# Interface mutations in a minibinder against a Corynebacterium argentoratense Lsr2 family protein

The target was an Lsr2 family protein from Corynebacterium argentoratense.

Target sequence: MARQSIIQYIDDLDNTPISESELSEVHFSYQGVDYVIDLGPKNASALYDALKPYIANARREQKSGRKSAPVAQRQAENRAIRRWALDNGHRVSTRGKIPQDVIDAYHAAKARGQA

Starting binder sequence: GNNYYYNPTDFDLSFASRVMRDALAAGEDSKPARNALESLREMYESVDEDDDAAFRRKFANHLIAVADAAEKTGKVLSPKEIRDLRRSARILLQ

All structures and effects reported here were computed from a structural model and have not been verified by experiment.

## Helix 2 and the N-terminal segment

E38R, in binder helix 2, caused a large predicted loss relative to the starting design, which served as the template (the best design so far). Binder Glu38 had formed a salt bridge with target Arg60, whereas the mutant could not be placed reliably on the target. Repulsion between the two arginines was a likely cause.

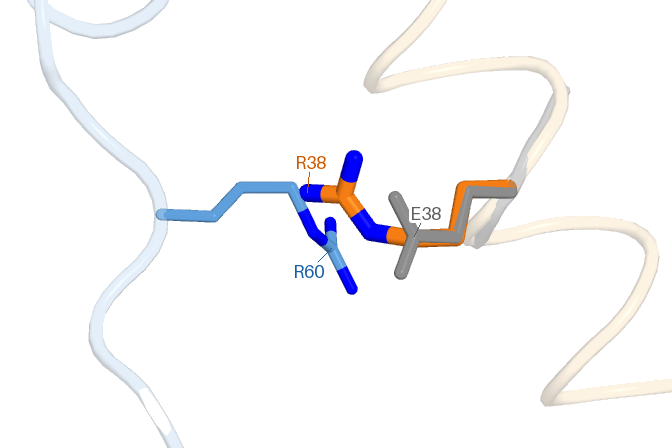
E38R overlaid on the template's pose near target Arg60, with the old side chain in gray, the new one in orange and the target in blue. Throughout, dashed lines are the polar contacts of just the one model drawn; the text counts only contacts that most of the models share.

Y4M, in the binder's N-terminal loop, reduced predicted binding. Tyr4 had rested against target Arg66, Ala69 and Arg74, hydrogen-bonding to Glu77 and, through its backbone, to Asn78. Methionine has neither a ring nor a hydroxyl, but without a dependable model of the complex the cause remained uncertain.

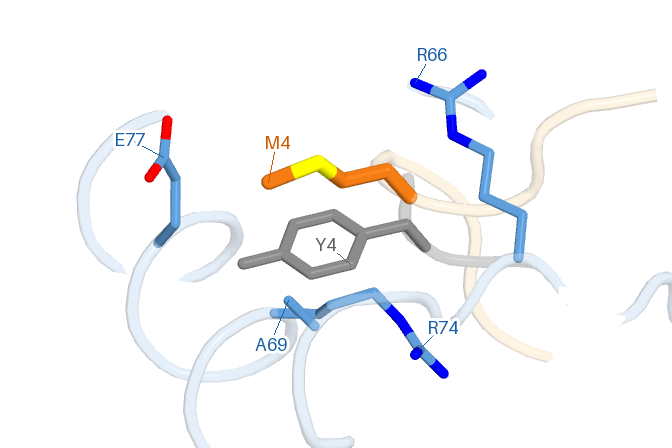
Y4M with target Arg66, Ala69, Arg74 and Glu77.

With F11H and R18K together in helix 1, predicted affinity fell. Binder Phe11 had covered target Ser24, Val26, Ala44 and Leu47, while binder Arg18 had hydrogen-bonded to Ser45, lain against Tyr48 and paired with Asp49. No reliable binding mode emerged. Histidine may have been too polar for the mostly hydrophobic patch, or lysine a poor substitute for the branched guanidinium group.

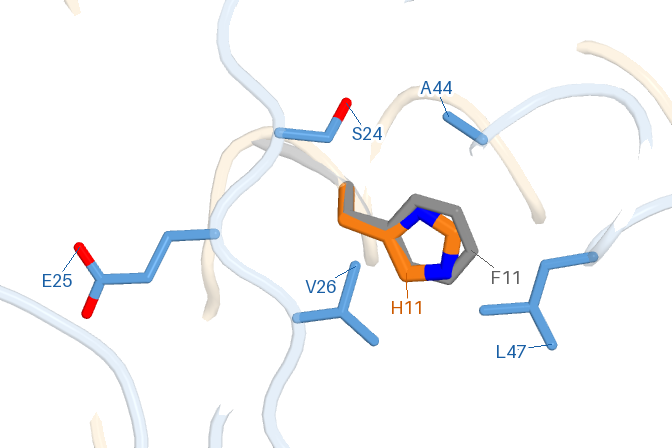
F11H overlaid on the template's pose, with target Ser24, Val26, Ala44 and Leu47.

F11L alone was computed to be unfavorable. The binder's placement became uncertain even though leucine is hydrophobic, suggesting that the patch around target Val26 and Leu47 also required the size or flat shape of a phenyl ring.

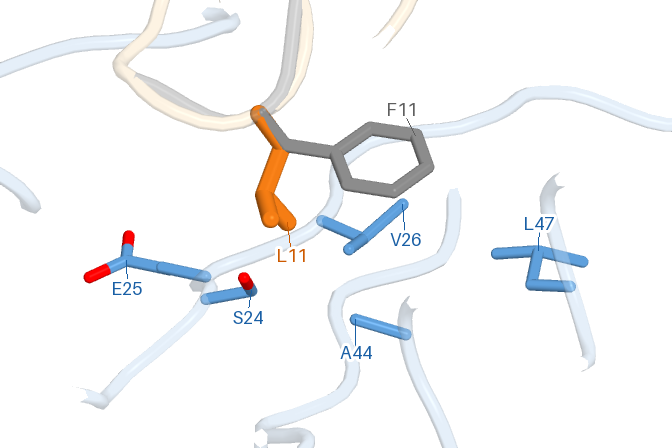
F11L overlaid on the template's pose, with target Ser24, Val26, Ala44 and Leu47.

The loop mutations Y5W and P8Y together gave a predicted loss. Binder Tyr5 had nestled among target Ile81, Ile98 and Ile103. Tryptophan kept the backbone hydrogen bond to Ile98 but no longer packed against it, reaching Glu77, Asn78 and His107 instead. Binder Tyr8 retained the proline's backbone bond to target Arg95, and binder Phe11 lost contact with Ser24. The larger indole may have fitted the isoleucine cluster poorly, although neither mutation was tested alone.

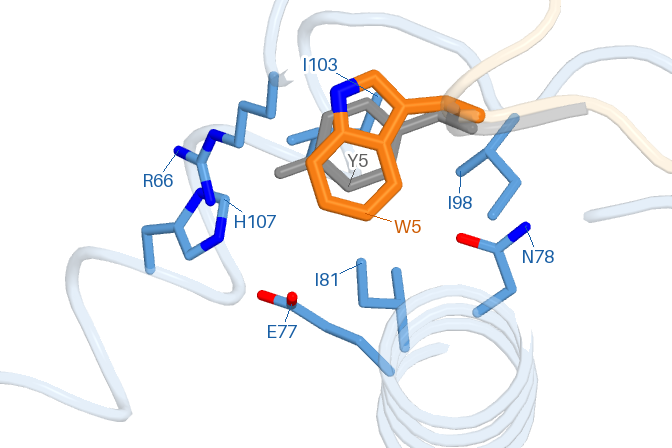
Y5W with target Glu77, Asn78, Ile81, Ile98, Ile103 and His107.

Combining Y4Q in the loop with F55Y in helix 3 sharply lowered predicted affinity. In the template, binder Tyr4 had engaged the surface around target Arg74 and Glu77, and binder Phe55 had leaned on target Arg95. The mutant gave no trustworthy complex, and the loss could not be assigned to either position.

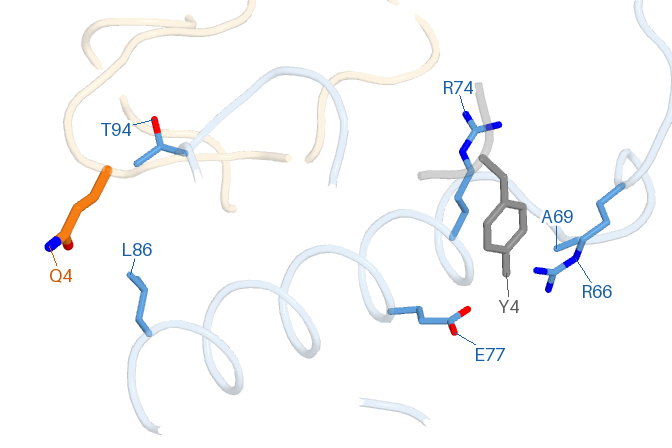
Y4Q overlaid on the template's pose, with target Arg66, Ala69, Arg74 and Glu77.

## Helix 1 and the surrounding contacts

V19F, in helix 1, produced a large predicted gain. Binder Val19 had touched only target Tyr48. Phenylalanine kept that contact, extended to Lys52, Ile55 and Ala56, and made a backbone hydrogen bond to Tyr48. The ring probably covered nonpolar surface along the target helix that valine was too short to reach. This mutant became the template.

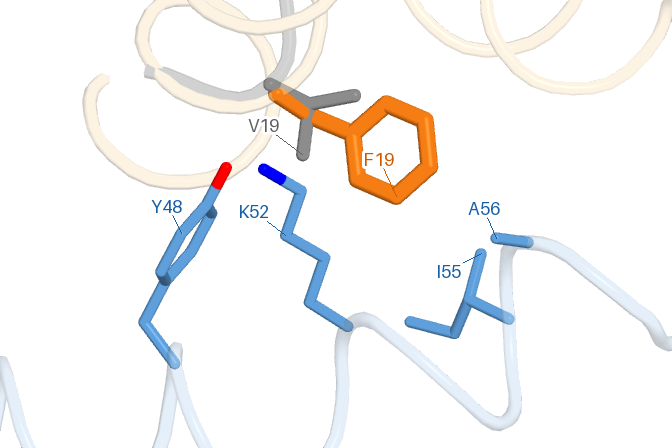
V19F with target Tyr48, Lys52, Ile55 and Ala56.

F19M, paired with E42Q in helix 2, greatly reduced predicted binding. Binder Met19 still touched target Ile55 and Ala56 but lost the packing against Tyr48 and Lys52. Binder Gln42 made a hydrogen bond to target Arg60 where glutamate had formed salt bridges with Arg60 and Lys63, and the bridge from binder Glu38 also disappeared. Poorer packing and lost charge pairing may both have contributed.

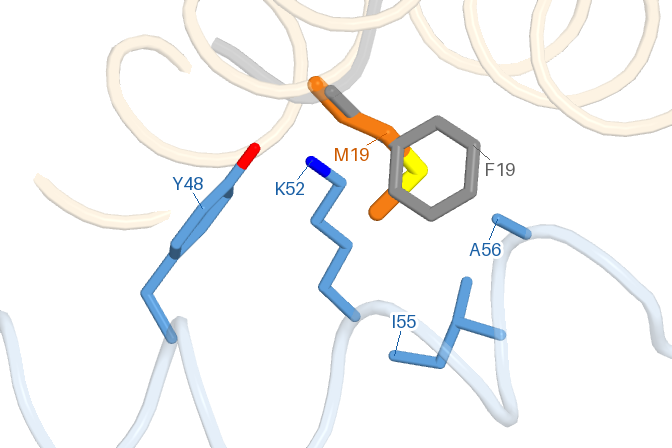
F19M with target Tyr48, Lys52, Ile55 and Ala56.

The double mutant F19L/F55Y showed a predicted loss. Binder Leu19 kept the backbone bond to target Tyr48, but its side chain reached only Lys52. Binder Tyr55 lay against target Arg95 as phenylalanine had. The contacts thus pointed to reduced coverage at position 19, without excluding an effect of F55Y.

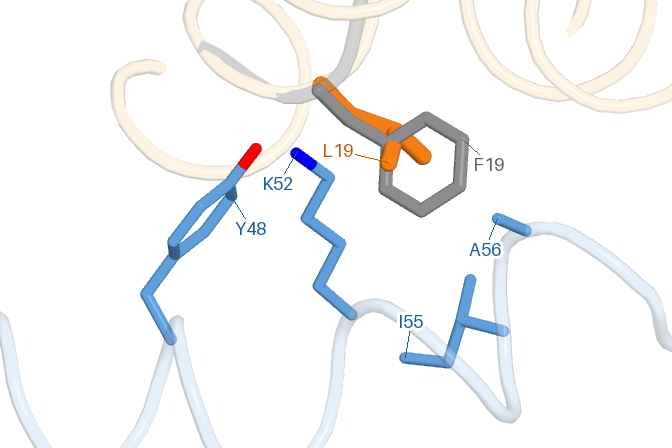
F19L with target Tyr48, Lys52, Ile55 and Ala56.

Y5R, in the N-terminal loop, was expected to hurt binding. Arginine retained the contacts with target Ile81, Ile98 and Ile103 and added a salt bridge to Glu77, which lost its hydrogen bond with binder Tyr4. The new ion pair apparently did not compensate for placing a flexible, charged side chain among isoleucines.

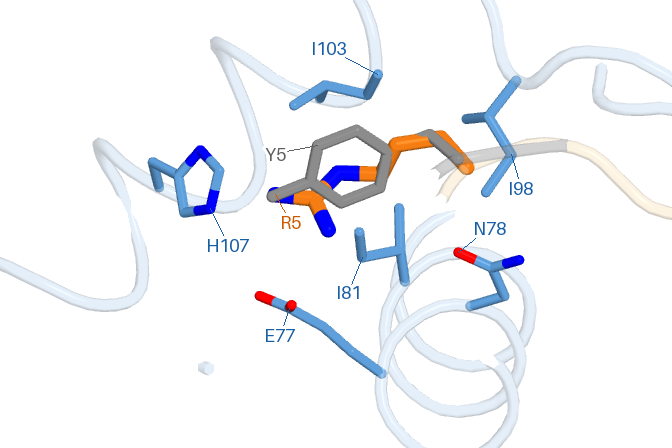
Y5R with target Glu77, Ile81, Ile98 and Ile103.

Predicted affinity fell steeply when R18F was combined with E42Q. These mutations removed the charges that had linked binder Arg18 to target Asp49, and binder Glu42 to target Arg60 and Lys63. No well-defined complex was obtained, plausibly because both helices had lost salt bridges at once.

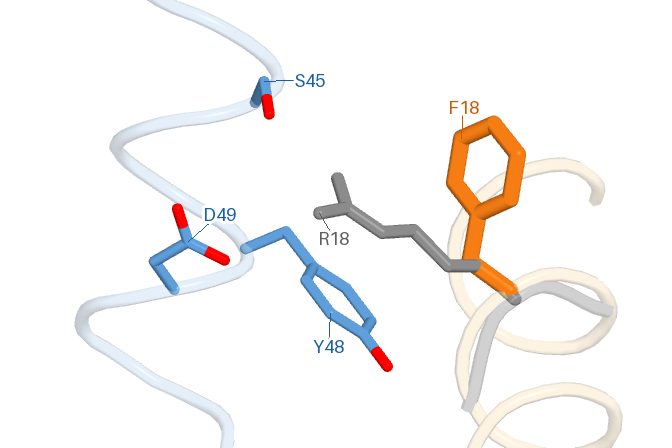
R18F overlaid on the template's pose, with target Ser45, Tyr48 and Asp49.

## Loop contacts and charged helical positions

Y4N left predicted binding essentially unchanged, and the template was retained. Asparagine gave up the tyrosine's contacts with target Ala69, Glu77 and Asn78, but stayed against Arg74 and hydrogen-bonded to it, which may have offset those losses. Binder Glu38 also lost its salt bridge to target Arg60. Neither that bridge nor a ring at position 4 appeared essential.

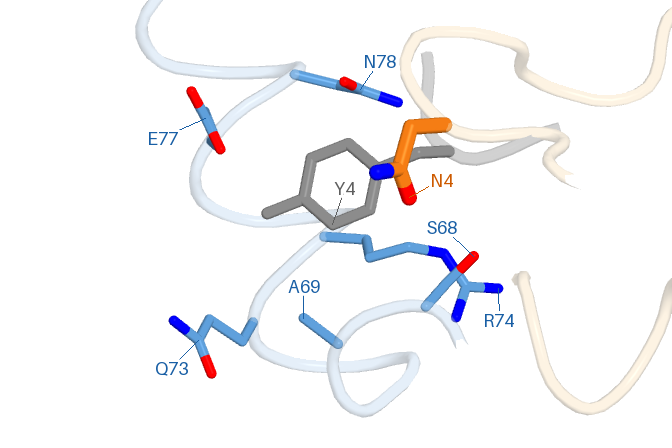
Y4N with target Ala69, Arg74, Glu77 and Asn78.

E42D in helix 2, together with D50L in the following loop, was computed to be unfavorable. The shorter Asp42 paired with target Arg60 but no longer with Lys63, while Leu50 settled against target Arg79, which aspartate had only grazed. Binder Asn7 lost its hydrogen bond to target Arg82, and binder Asp51 its salt bridge to target Arg95. These scattered changes did not single out either mutation.

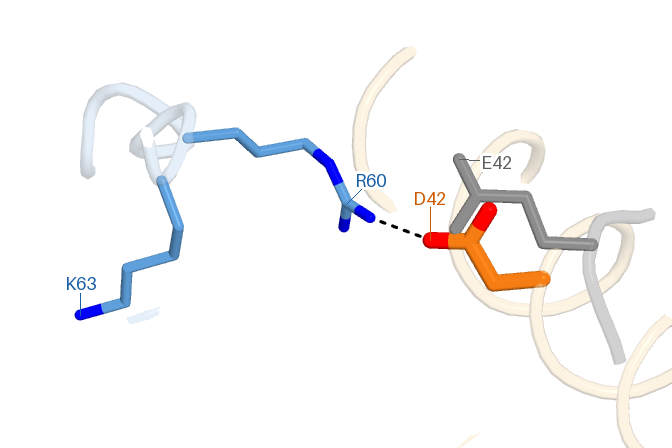
E42D with target Arg60 and Lys63.

Introducing Y5R and F55R together led to a large predicted loss. The binder shifted, neither arginine held a lasting contact with the target, and binder Tyr4 came away from target Arg74, Glu77 and Asn78. Since Y5R alone had been less damaging, a positive charge at position 55, next to target Arg95, probably added to the penalty.

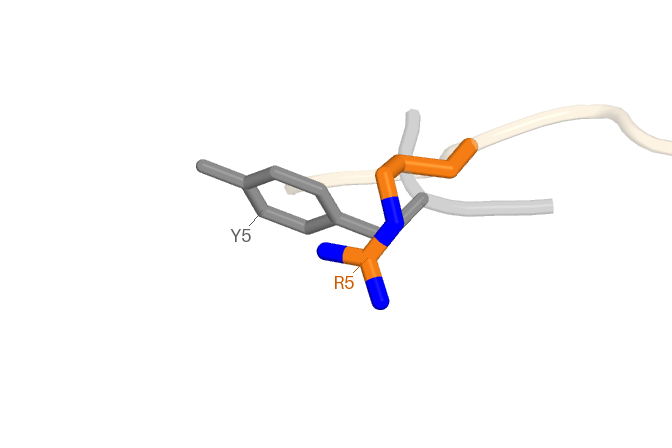
Y5R with the template binder overlaid on the mutant's pose and no target residue near enough to be drawn.

R18V in helix 1 and S39N in helix 2 were jointly computed to be strongly unfavorable. The mutant had no reliable placement. Binder Ser39 had only brushed target Arg60, whereas Arg18 had engaged target Ser45, Tyr48 and Asp49, making the loss of arginine the likelier, though unproven, cause.

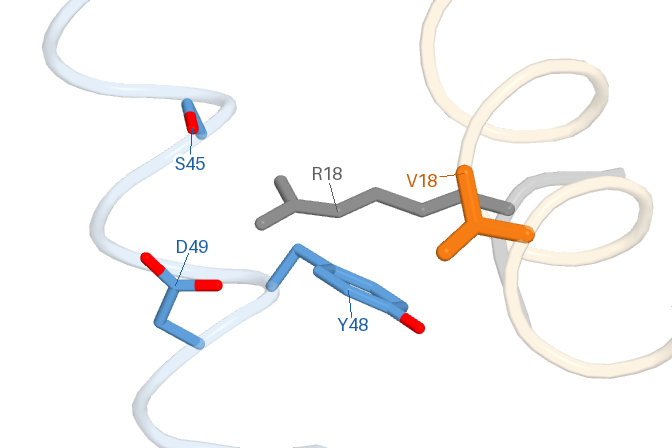
R18V with target Ser45, Tyr48 and Asp49.

R18G on its own lowered predicted affinity. Glycine kept the backbone hydrogen bond to target Tyr48 but none of the side-chain interactions with Ser45, Tyr48 or Asp49. This supported a direct contribution from the arginine side chain, although glycine may also have loosened helix 1.

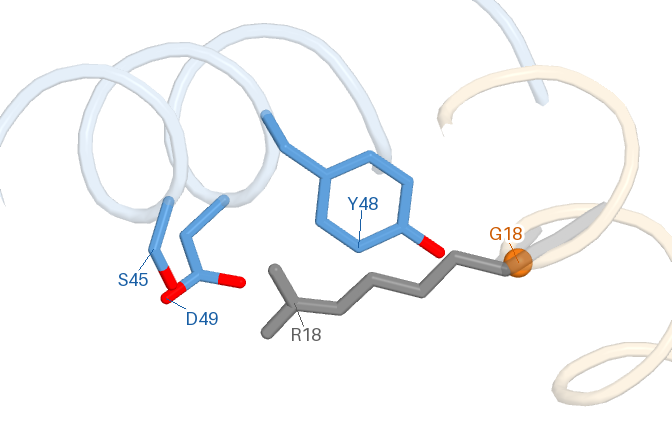
R18G with target Ser45, Tyr48 and Asp49.

## Helix 2 and the adjoining loop

P32A in helix 2, combined with E49L in the adjoining loop, improved predicted binding. Like proline, Ala32 touched target Ala56, but it also formed a backbone-to-backbone hydrogen bond with it, consistent with alanine having the amide hydrogen that proline lacks. Binder Lys31 gained a bond to the backbone of target Asn57, while binder Phe19 stopped packing against Tyr48 and binder Glu38 lost its salt bridge. Position 49 made no persistent target contact before or after, so P32A was the more plausible contributor, although it was not isolated. Both mutations entered the template.

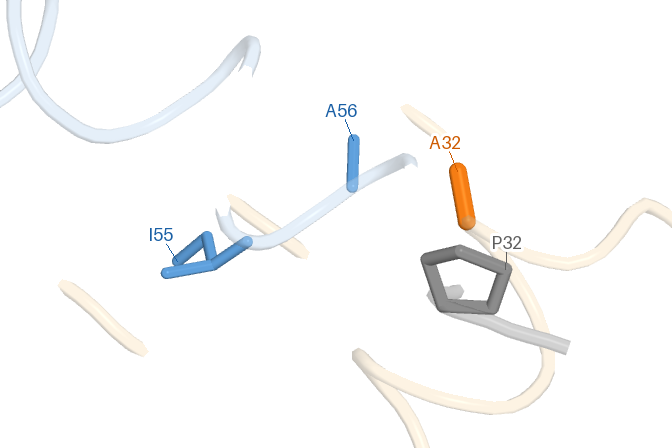
P32A with target Ile55 and Ala56.

E38R and E45P, both in helix 2, resulted in a predicted loss. Binder Arg38 lay against target Arg60 as glutamate had, now bringing like charges together. Binder Pro45 made fuller contact with target Val71 than Glu45 had, but binder Ala32 lost its backbone bond to Ala56. Charge repulsion, distortion of the helix by proline, or both could have been responsible.

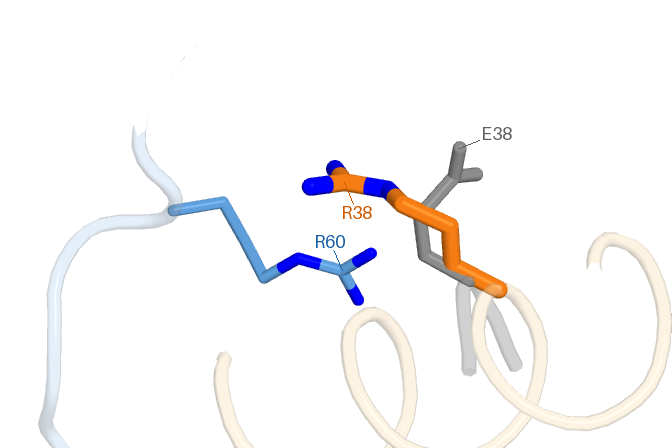
E38R with target Arg60.

## Interface preferences of the target

The best design carried V19F, P32A and E49L. It showed a large predicted gain over the starting binder, and its interface was modelled with confidence.

Final binder sequence: GNNYYYNPTDFDLSFASRFMRDALAAGEDSKAARNALESLREMYESVDLDDDAAFRRKFANHLIAVADAAEKTGKVLSPKEIRDLRRSARILLQ

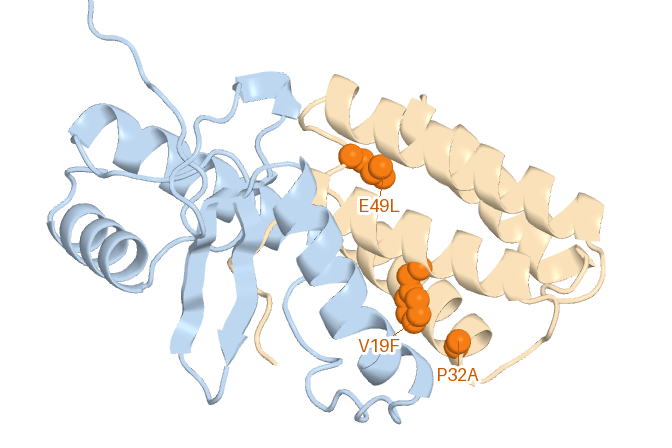
The final complex, with the target in pale blue, the binder in pale orange and the side chains that differ from the start as orange spheres.

The predictions favored aromatic side chains on the target's hydrophobic patches: binder Tyr5 against Ile81, Ile98 and Ile103, binder Phe11 against Val26 and Leu47, and binder Phe19 against Lys52, Ile55 and Ala56. They also favored complementary charges, with binder Arg18 facing target Asp49 and binder Glu42 near target Arg60. Alanine at position 32, alongside Leu49, was preferred, possibly for its free backbone amide, and position 4 accepted tyrosine or asparagine. Binder Tyr6, Asn7, Phe15, Asp22 and Asp48 also lined the interface but were never varied.

The predictions disfavored smaller side chains at binder positions 11 and 19, replacement of Arg18, and arginine at position 5 or 38. Arginine at position 55 and neutral or shorter residues at position 42 also appeared unfavorable, although that evidence came only from double mutants.